Scientist: The target is a DUF2513 domain-containing protein from Alphaproteobacteria: MKRDDDLIRCLLLKMEESEYSDYVCSLTIGSEPEEEREYFHLQLLSDAGYVLETGHHSGVFRLTNQGYDYLNTIRDGEIWNKTKVAAKGVGGGTFEIIKDIATAYIKAELKLRLGLDL

The starting minibinder is: SKGAQKREIARLEAMLKTLMAIIQSLFAQMNERRAAGKDDDPESKEKRAQLKFNIEVYRQTWSRLYEVINA

Predicted structure:
Amino acid sequence: MKRDDDLIRCLLLKMEESEYSDYVCSLTIGSEPEEEREYFHLQLLSDAGYVLETGHHSGVFRLTNQGYDYLNTIRDGEIWNKTKVAAKGVGGGTFEIIKDIATAYIKAELKLRLGLDL
Amino acid sequence: SKGAQKREIARLEAMLKTLMAIIQSLFAQMNERRAAGKDDDPESKEKRAQLKFNIEVYRQTWSRLYEVINA
Repeated sequence: MKRDDDLIRCLLLKMEESEYSDYVCSLTIGSEPEEEREYFHLQLLSDAGYVLETGHHSGVFRLTNQGYDYLNTIRDGEIWNKTKVAAKGVGGGTFEIIKDIATAYIKAELKLRLGLDL
Repeated sequence: SKGAQKREIARLEAMLKTLMAIIQSLFAQMNERRAAGKDDDPESKEKRAQLKFNIEVYRQTWSRLYEVINA
């Protein structure tokens, strides 16, 4: 199963939007590993330290501070669209590469709008 | 057996669907009460307790399903 960075952004946004710290993973139809797409991506986020699965293979996650900080770099739709295009140009990217690209676009926007040279 | 495994998977999936519906309903009720400024009354406290309980049952049911699938 390929990593879907749009789904990852969507999951992080959903977790942030909730007033409750617990995100309960949706069950996929069929119980086959390839059909557990949401759980697979939450596990990838957990491996990166962006979410924490609370319990042993529990399907329940909370957003970590590191996950919140990553979301902040890719939250804006314009920044995210530019970041995706750039990441595809280098054959996809790690979370670190995506974060660096998104941060570069944020800095360019701040320079343009506010005159900040970061 | 594989037949027994498939029946257990189906049972656990059905439990998770029911628990998800209950949990989502409790989330919606709590969000509605918070928006109305009723976040500390006895009913809101009871719904938070129900939410916590059902999430814990969900955790255990999911963990069991994961083990059955990967056995």

Every structure and every change in binding here comes from prediction, not measurement.

What do the binder replacements R59→I and Y66→I do together?

Colleague: They are expected to hurt. Binder R59 forms a salt bridge with target D22 and hydrogen bonds with T54, while binder Y66 rests against target Y39 and H57. Isoleucine offers neither charge nor a ring, but the variant cannot be placed reliably, and either replacement could be responsible.

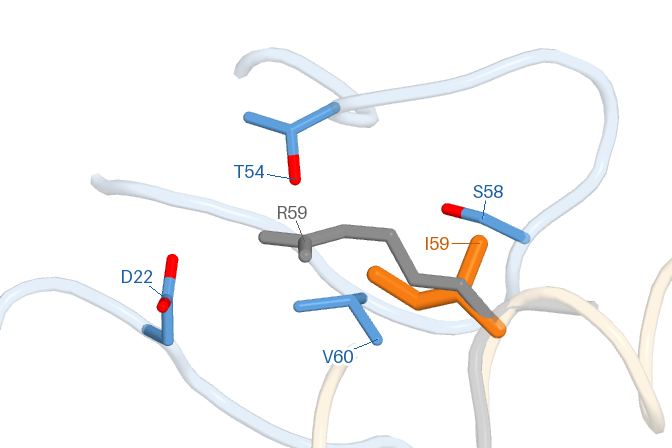
R59→I overlaid on the earlier pose, with the old side chain gray, the new one orange, and target D22, T54, S58 and V60 blue. Only one of the repeated predictions is pictured each time, with dashes for its possible hydrogen bonds; the text counts only contacts that most of the models share.

Scientist: What about W62→I?

Colleague: It underperforms badly in silico. The tryptophan spans target C25, L27, Y39, S58 and G59. No dependable pose emerges with isoleucine, which is probably too small to cover that surface.

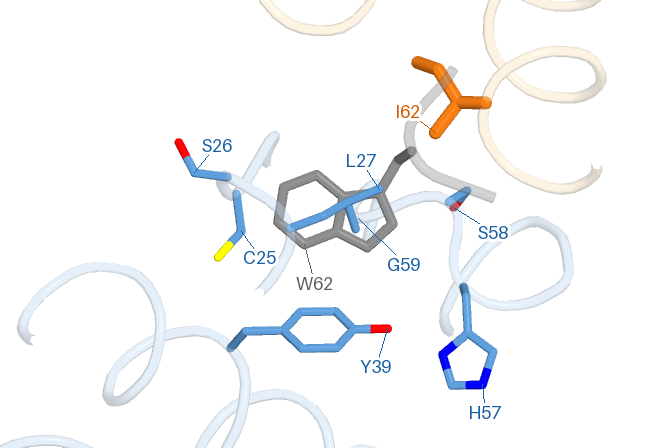
W62→I among target C25, L27, Y39, S58 and G59.

Scientist: And G3→A with S63→R?

Colleague: That variant is inferior by the score. Binder G3 has no stable contact, whereas S63 hydrogen-bonds to the backbone of target H56 and H57. Arginine may crowd that close approach, though the new pose is uncertain and the replacements are not separated.

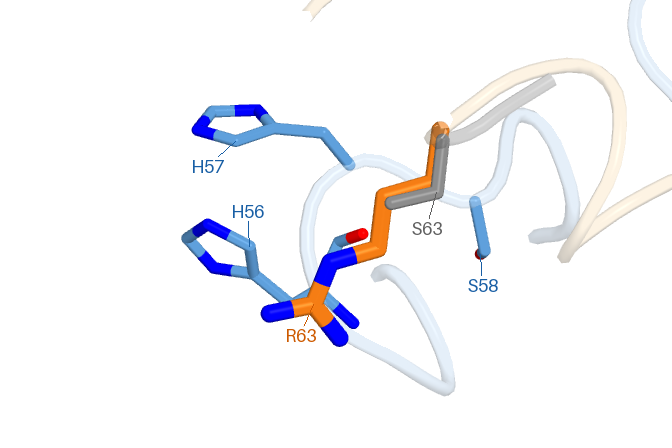
S63→R overlaid on the earlier pose, beside target H56, H57 and S58.

Scientist: How does M20→Y fare?

Colleague: It outperforms the start by a wide margin in silico and becomes the baseline. Methionine touches only target V24, while tyrosine extends along V24, C25 and S26. Its broad, rigid ring plausibly covers this loop better. Binder L65 also gains contact with target L27.

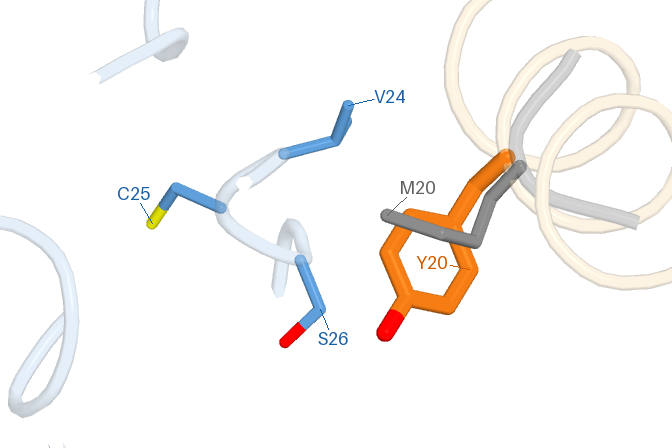
Binder M20→Y beside target V24, C25 and S26.

Scientist: From there, what about R59→Y with W62→K?

Colleague: The pair is expected to hurt greatly. Tyrosine cannot reproduce the salt bridge to target D22, and lysine puts a thin, charged chain where a wide ring meets target L27 and Y39. Both losses could matter, but there is no trustworthy pose to inspect.

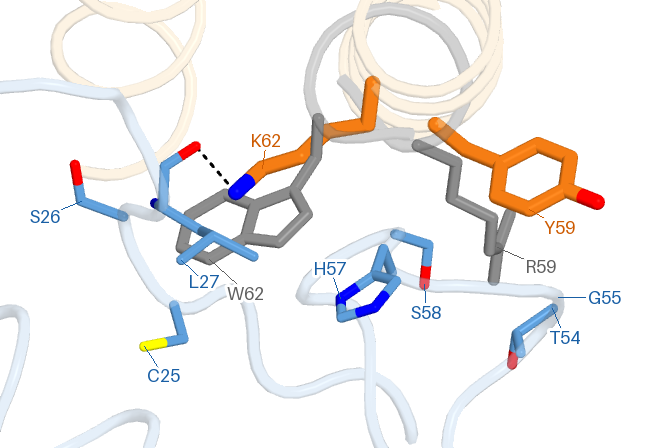
R59→Y and W62→K near target C25, L27, T54 and S58.

Scientist: What does E13→N do?

Colleague: It underperforms in silico. The residue trades packing on target L27 for packing and a hydrogen bond with T28, and binder W62, L65 and Y66 pick up target I29. However, binder L16, K17 and I55 lose target L27, I29 and V24, respectively. Those losses may outweigh the gains in this setting.

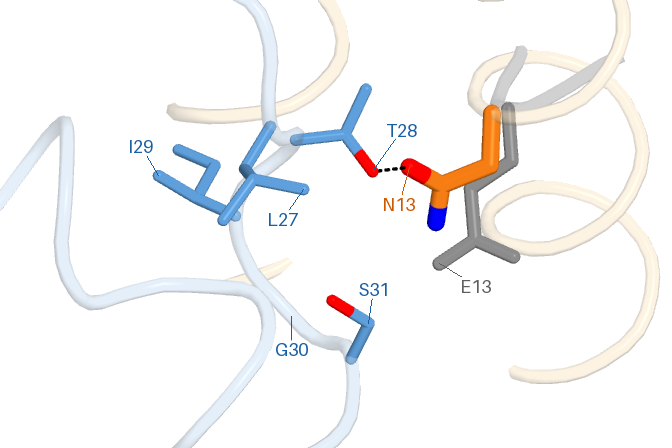
E13→N beside the target loop from L27 to S31.

Scientist: And M30→G?

Colleague: This is superior by the score, so the baseline now carries it along with M20→Y. Methionine lies against target Y20, which glycine only grazes. Nothing is gained elsewhere, so the contacts do not explain the improvement.

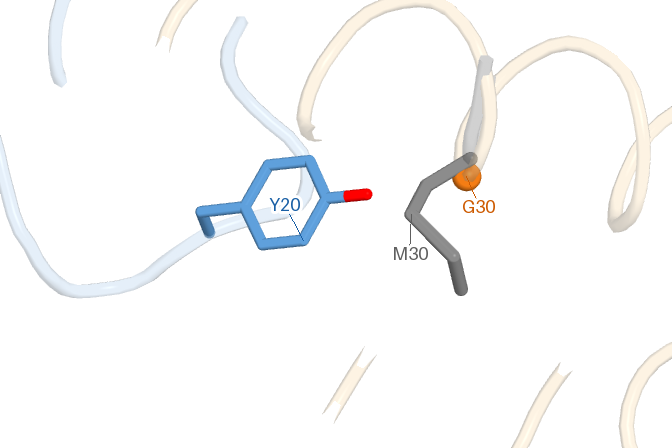
Binder M30→G next to target Y20.

Scientist: How about E13→L together with Y66→H?

Colleague: The variant is far inferior by the score. Leucine keeps the glutamate's contact with target L27. Histidine gives up the tyrosine's packing on target H57 and merely brushes Y39. That suggests the smaller ring is the problem, although E13→L could contribute.

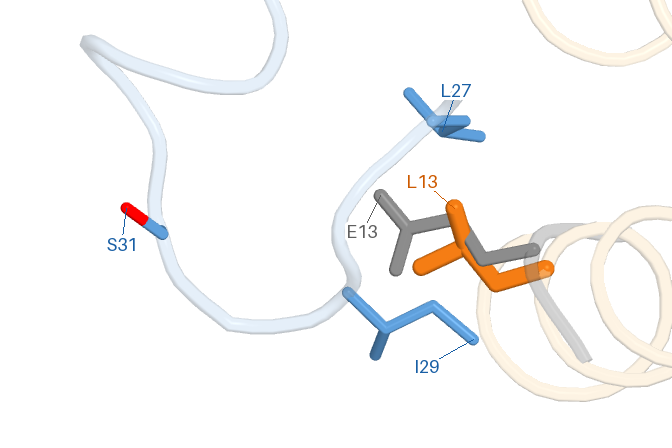
E13→L near target L27, I29 and S31.

Scientist: What happens with Y58→W?

Colleague: It is expected to hurt considerably. Tyrosine sits on target V24 and hydrogen-bonds to the C25 backbone. Tryptophan touches target V24, C25 and V60 but bonds to the S58 backbone instead, and binder W62 loses target S26. The wider packing apparently cannot substitute for the tyrosine's fit and its bond to C25.

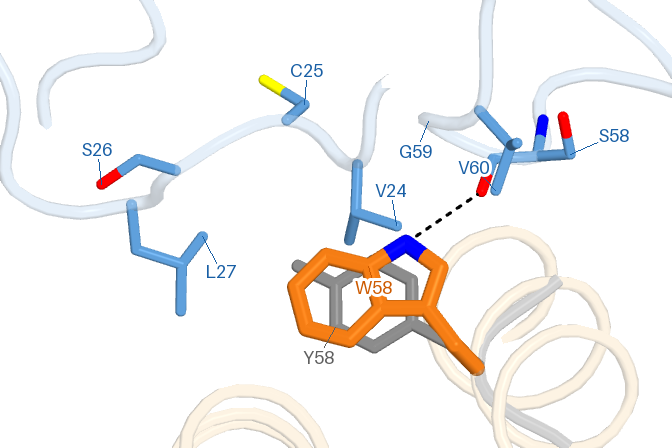
Y58→W among target V24, C25, S26, S58 and V60.

Scientist: And F27→I?

Colleague: In silico, it underperforms severely. Phenylalanine contacts target Y20 and V24 and makes a backbone hydrogen bond to that tyrosine. Isoleucine retains only the packing on target Y20. A short, branched side chain probably cannot bridge those residues as a flat ring does.

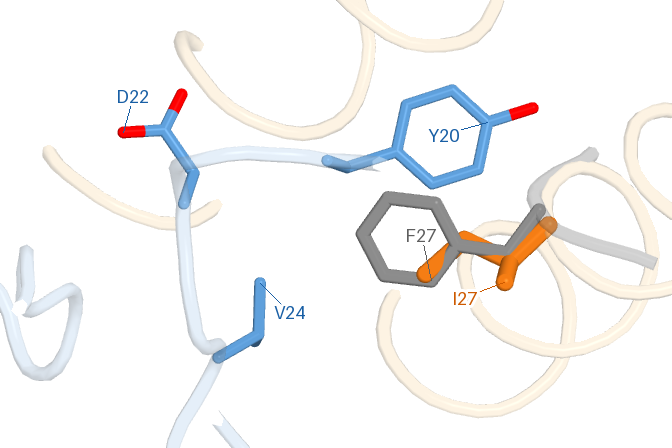
F27→I beside target Y20, D22 and V24.

Scientist: What is predicted for L16→R?

Colleague: It is inferior to the baseline by the score. Leucine makes a hydrophobic contact with target L27. Arginine instead lies against target T28 and hydrogen-bonds to the S26 backbone, while binder E13 loses target L27 and binder W62 loses target S26. The new polar bond seems not to repay the lost packing.

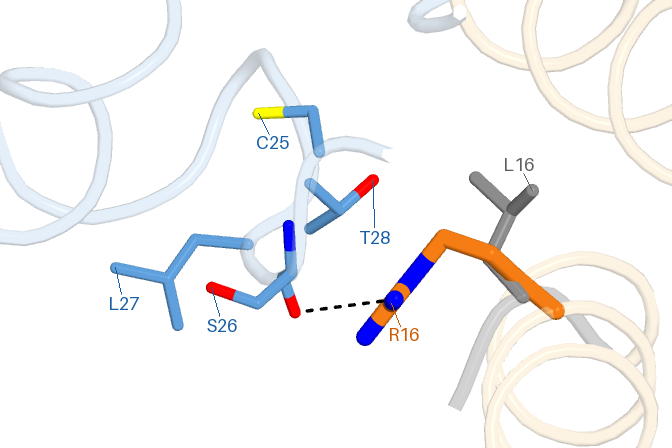
L16→R alongside target C25, S26, L27 and T28.

Scientist: Suppose G30→L is paired with W62→F?

Colleague: That is expected to hurt. Leucine restores packing on target Y20. Phenylalanine keeps target Y39, S58 and G59 and adds I29 and H57, but lets go of C25, S26 and L27. The smaller ring may span the two loops less well, though renewed bulk at binder position 30 could also cost something.

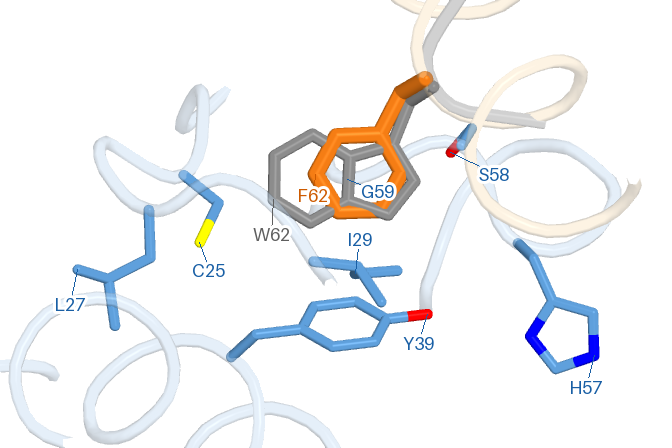
W62→F among target C25, L27, I29, Y39 and H57.

Scientist: And W62→R alone?

Colleague: It underperforms in silico. Arginine hydrogen-bonds to the target C25 backbone and still meets S58 and G59, but the packing on C25, S26, L27 and Y39 disappears. Binder S63 also loses its backbone bond to target H57. As with the other variants here, tryptophan's broad face seems hard to replace.

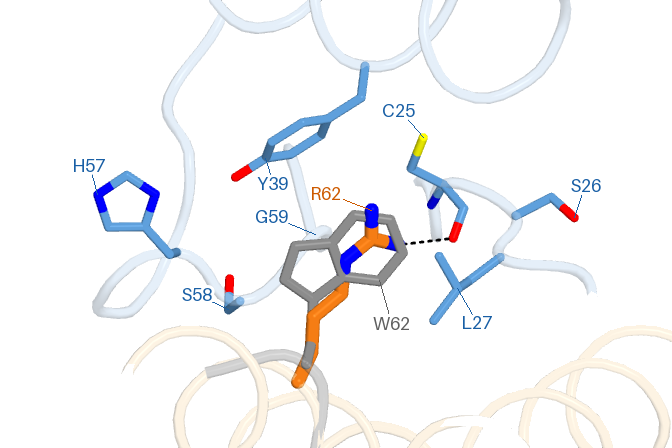
W62→R among target C25, L27, Y39, S58 and G59.

Scientist: What about E13→N combined with I69→V?

Colleague: The combination is expected to help, and both replacements join the baseline. Binder position 13 leaves target L27 to rest on T28, hydrogen-bonding to it and to the I29 backbone. Binder V69 meets target I29 and G30, where isoleucine has no lasting contact. Binder I9 also gains target G30, and binder L16 gains target T28. Since E13→N alone underperforms on an earlier baseline, the two may cooperate in holding this loop, but no variant isolates I69→V.

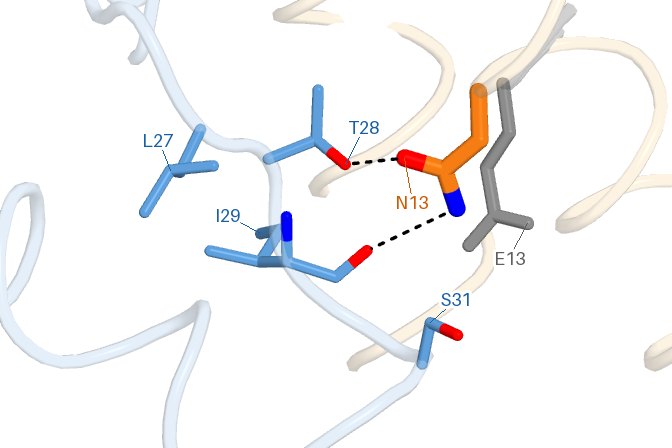
E13→N beside target L27, T28, I29 and S31.

Scientist: How does L65→E compare?

Colleague: By the score, it is much inferior. Leucine nestles against target I29, and with glutamate the binder has no well-defined placement. Burying a charge beside that hydrophobic side chain is probably costly.

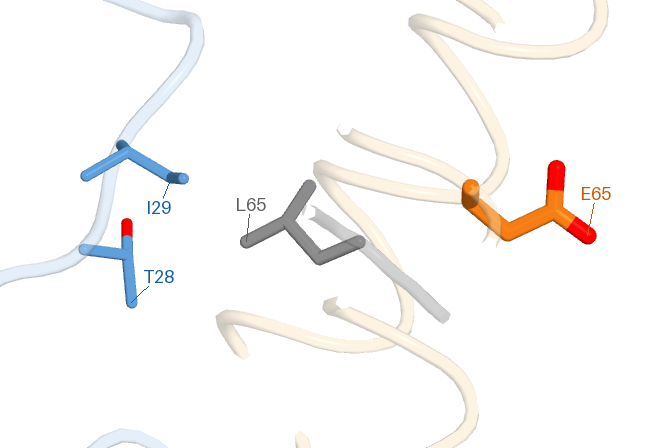
L65→E overlaid on the earlier pose, near target T28 and I29.

Scientist: What does Y66→N do?

Colleague: It underperforms heavily in silico. Tyrosine contacts target I29, Y39 and H57, whereas asparagine holds nothing consistently, presumably being too short and polar. Farther away, binder I9 loses target G30, and binder F27 loses its hydrogen bond to target Y20.

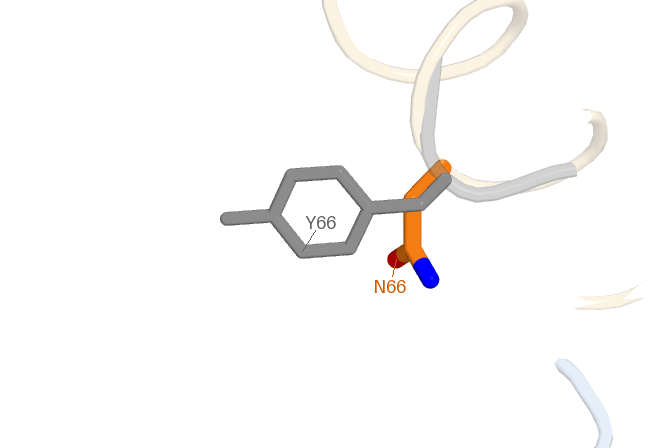
Y66→N with the old binder overlaid on the new pose and no target residue near enough to draw.

Scientist: And G30→W with N31→H?

Colleague: They are expected to hurt a great deal. Tryptophan adds packing on target E19 and Y20, while binder position 31 stays marginal. Binder R34 gains a salt bridge to target E19, but binder F27 and R34 both lose their hydrogen bonds to target Y20. Added bulk may disturb that arrangement, though neither replacement can be blamed alone.

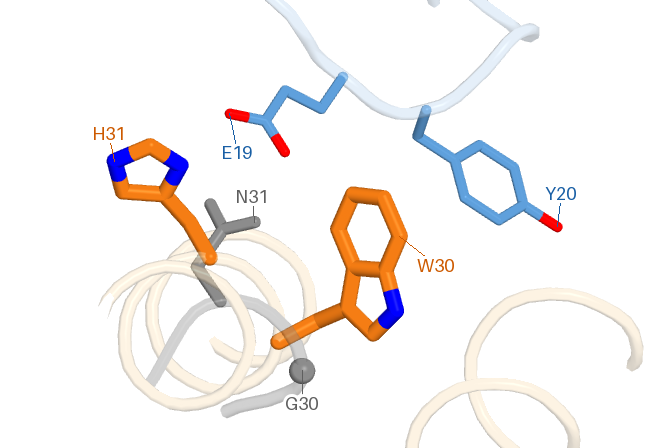
Binder G30→W and N31→H beside target E19 and Y20.

Scientist: How about S63→D?

Colleague: It is far inferior by the score. Serine bonds to the backbone of target H56 and H57, and the aspartate variant yields no reliable pose. A carboxylate cannot donate a hydrogen bond as the hydroxyl can, and aspartate, like arginine, may be too large here.

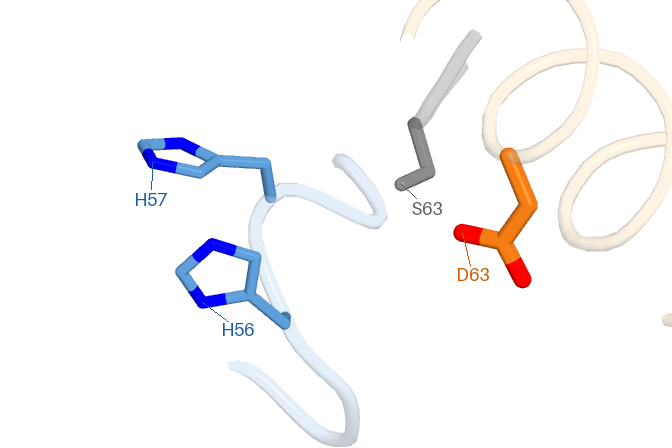
S63→D next to target H56 and H57.

Scientist: Which design ranks highest overall?

Colleague: The one carrying E13→N, M20→Y, M30→G and I69→V, which far outperforms the start in silico and has a confidently predicted interface. Its sequence is: SKGAQKREIARLNAMLKTLYAIIQSLFAQGNERRAAGKDDDPESKEKRAQLKFNIEVYRQTWSRLYEVVNA

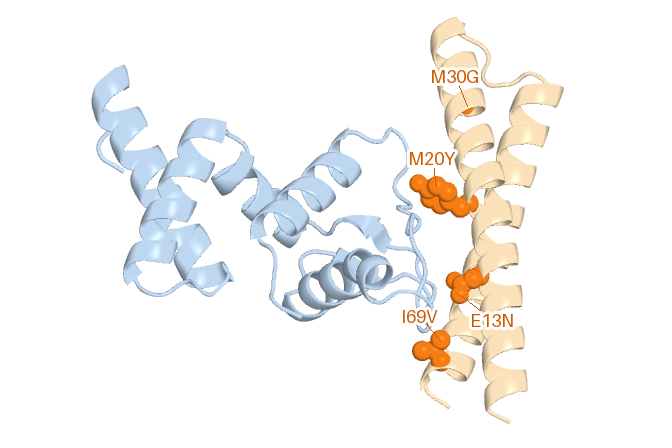
The whole final complex, with the target pale blue, the binder pale orange and side chains that differ from the start as orange spheres.

Scientist: So what does this target want from a binder?

Colleague: The predictions favor aromatic rings laid across its loops, supported by well-placed hydrogen bonds. On the binder's second helix, that means tryptophan at 62, tyrosine at 58 for the target C25 backbone, and tyrosine at 66 against target I29, Y39 and H57. They also favor keeping arginine at 59 for target D22 and T54, a small serine at 63 for the target H56 and H57 backbone, and hydrophobic leucine at 65 against target I29.

On the first helix, they favor tyrosine at 20 along target V24 to S26, phenylalanine at 27 against target Y20, leucine over arginine at 16, and glycine over methionine at 30. Asparagine at 13 is favored in company with valine at 69, both meeting the target loop from T28 to G30.

They argue against shrinking the aromatic anchors, enlarging binder position 58, placing charge at 62, 63 or 65, and adding bulk around 30 and 31. A new contact is no assurance of better predicted binding when it displaces existing packing or hydrogen bonds.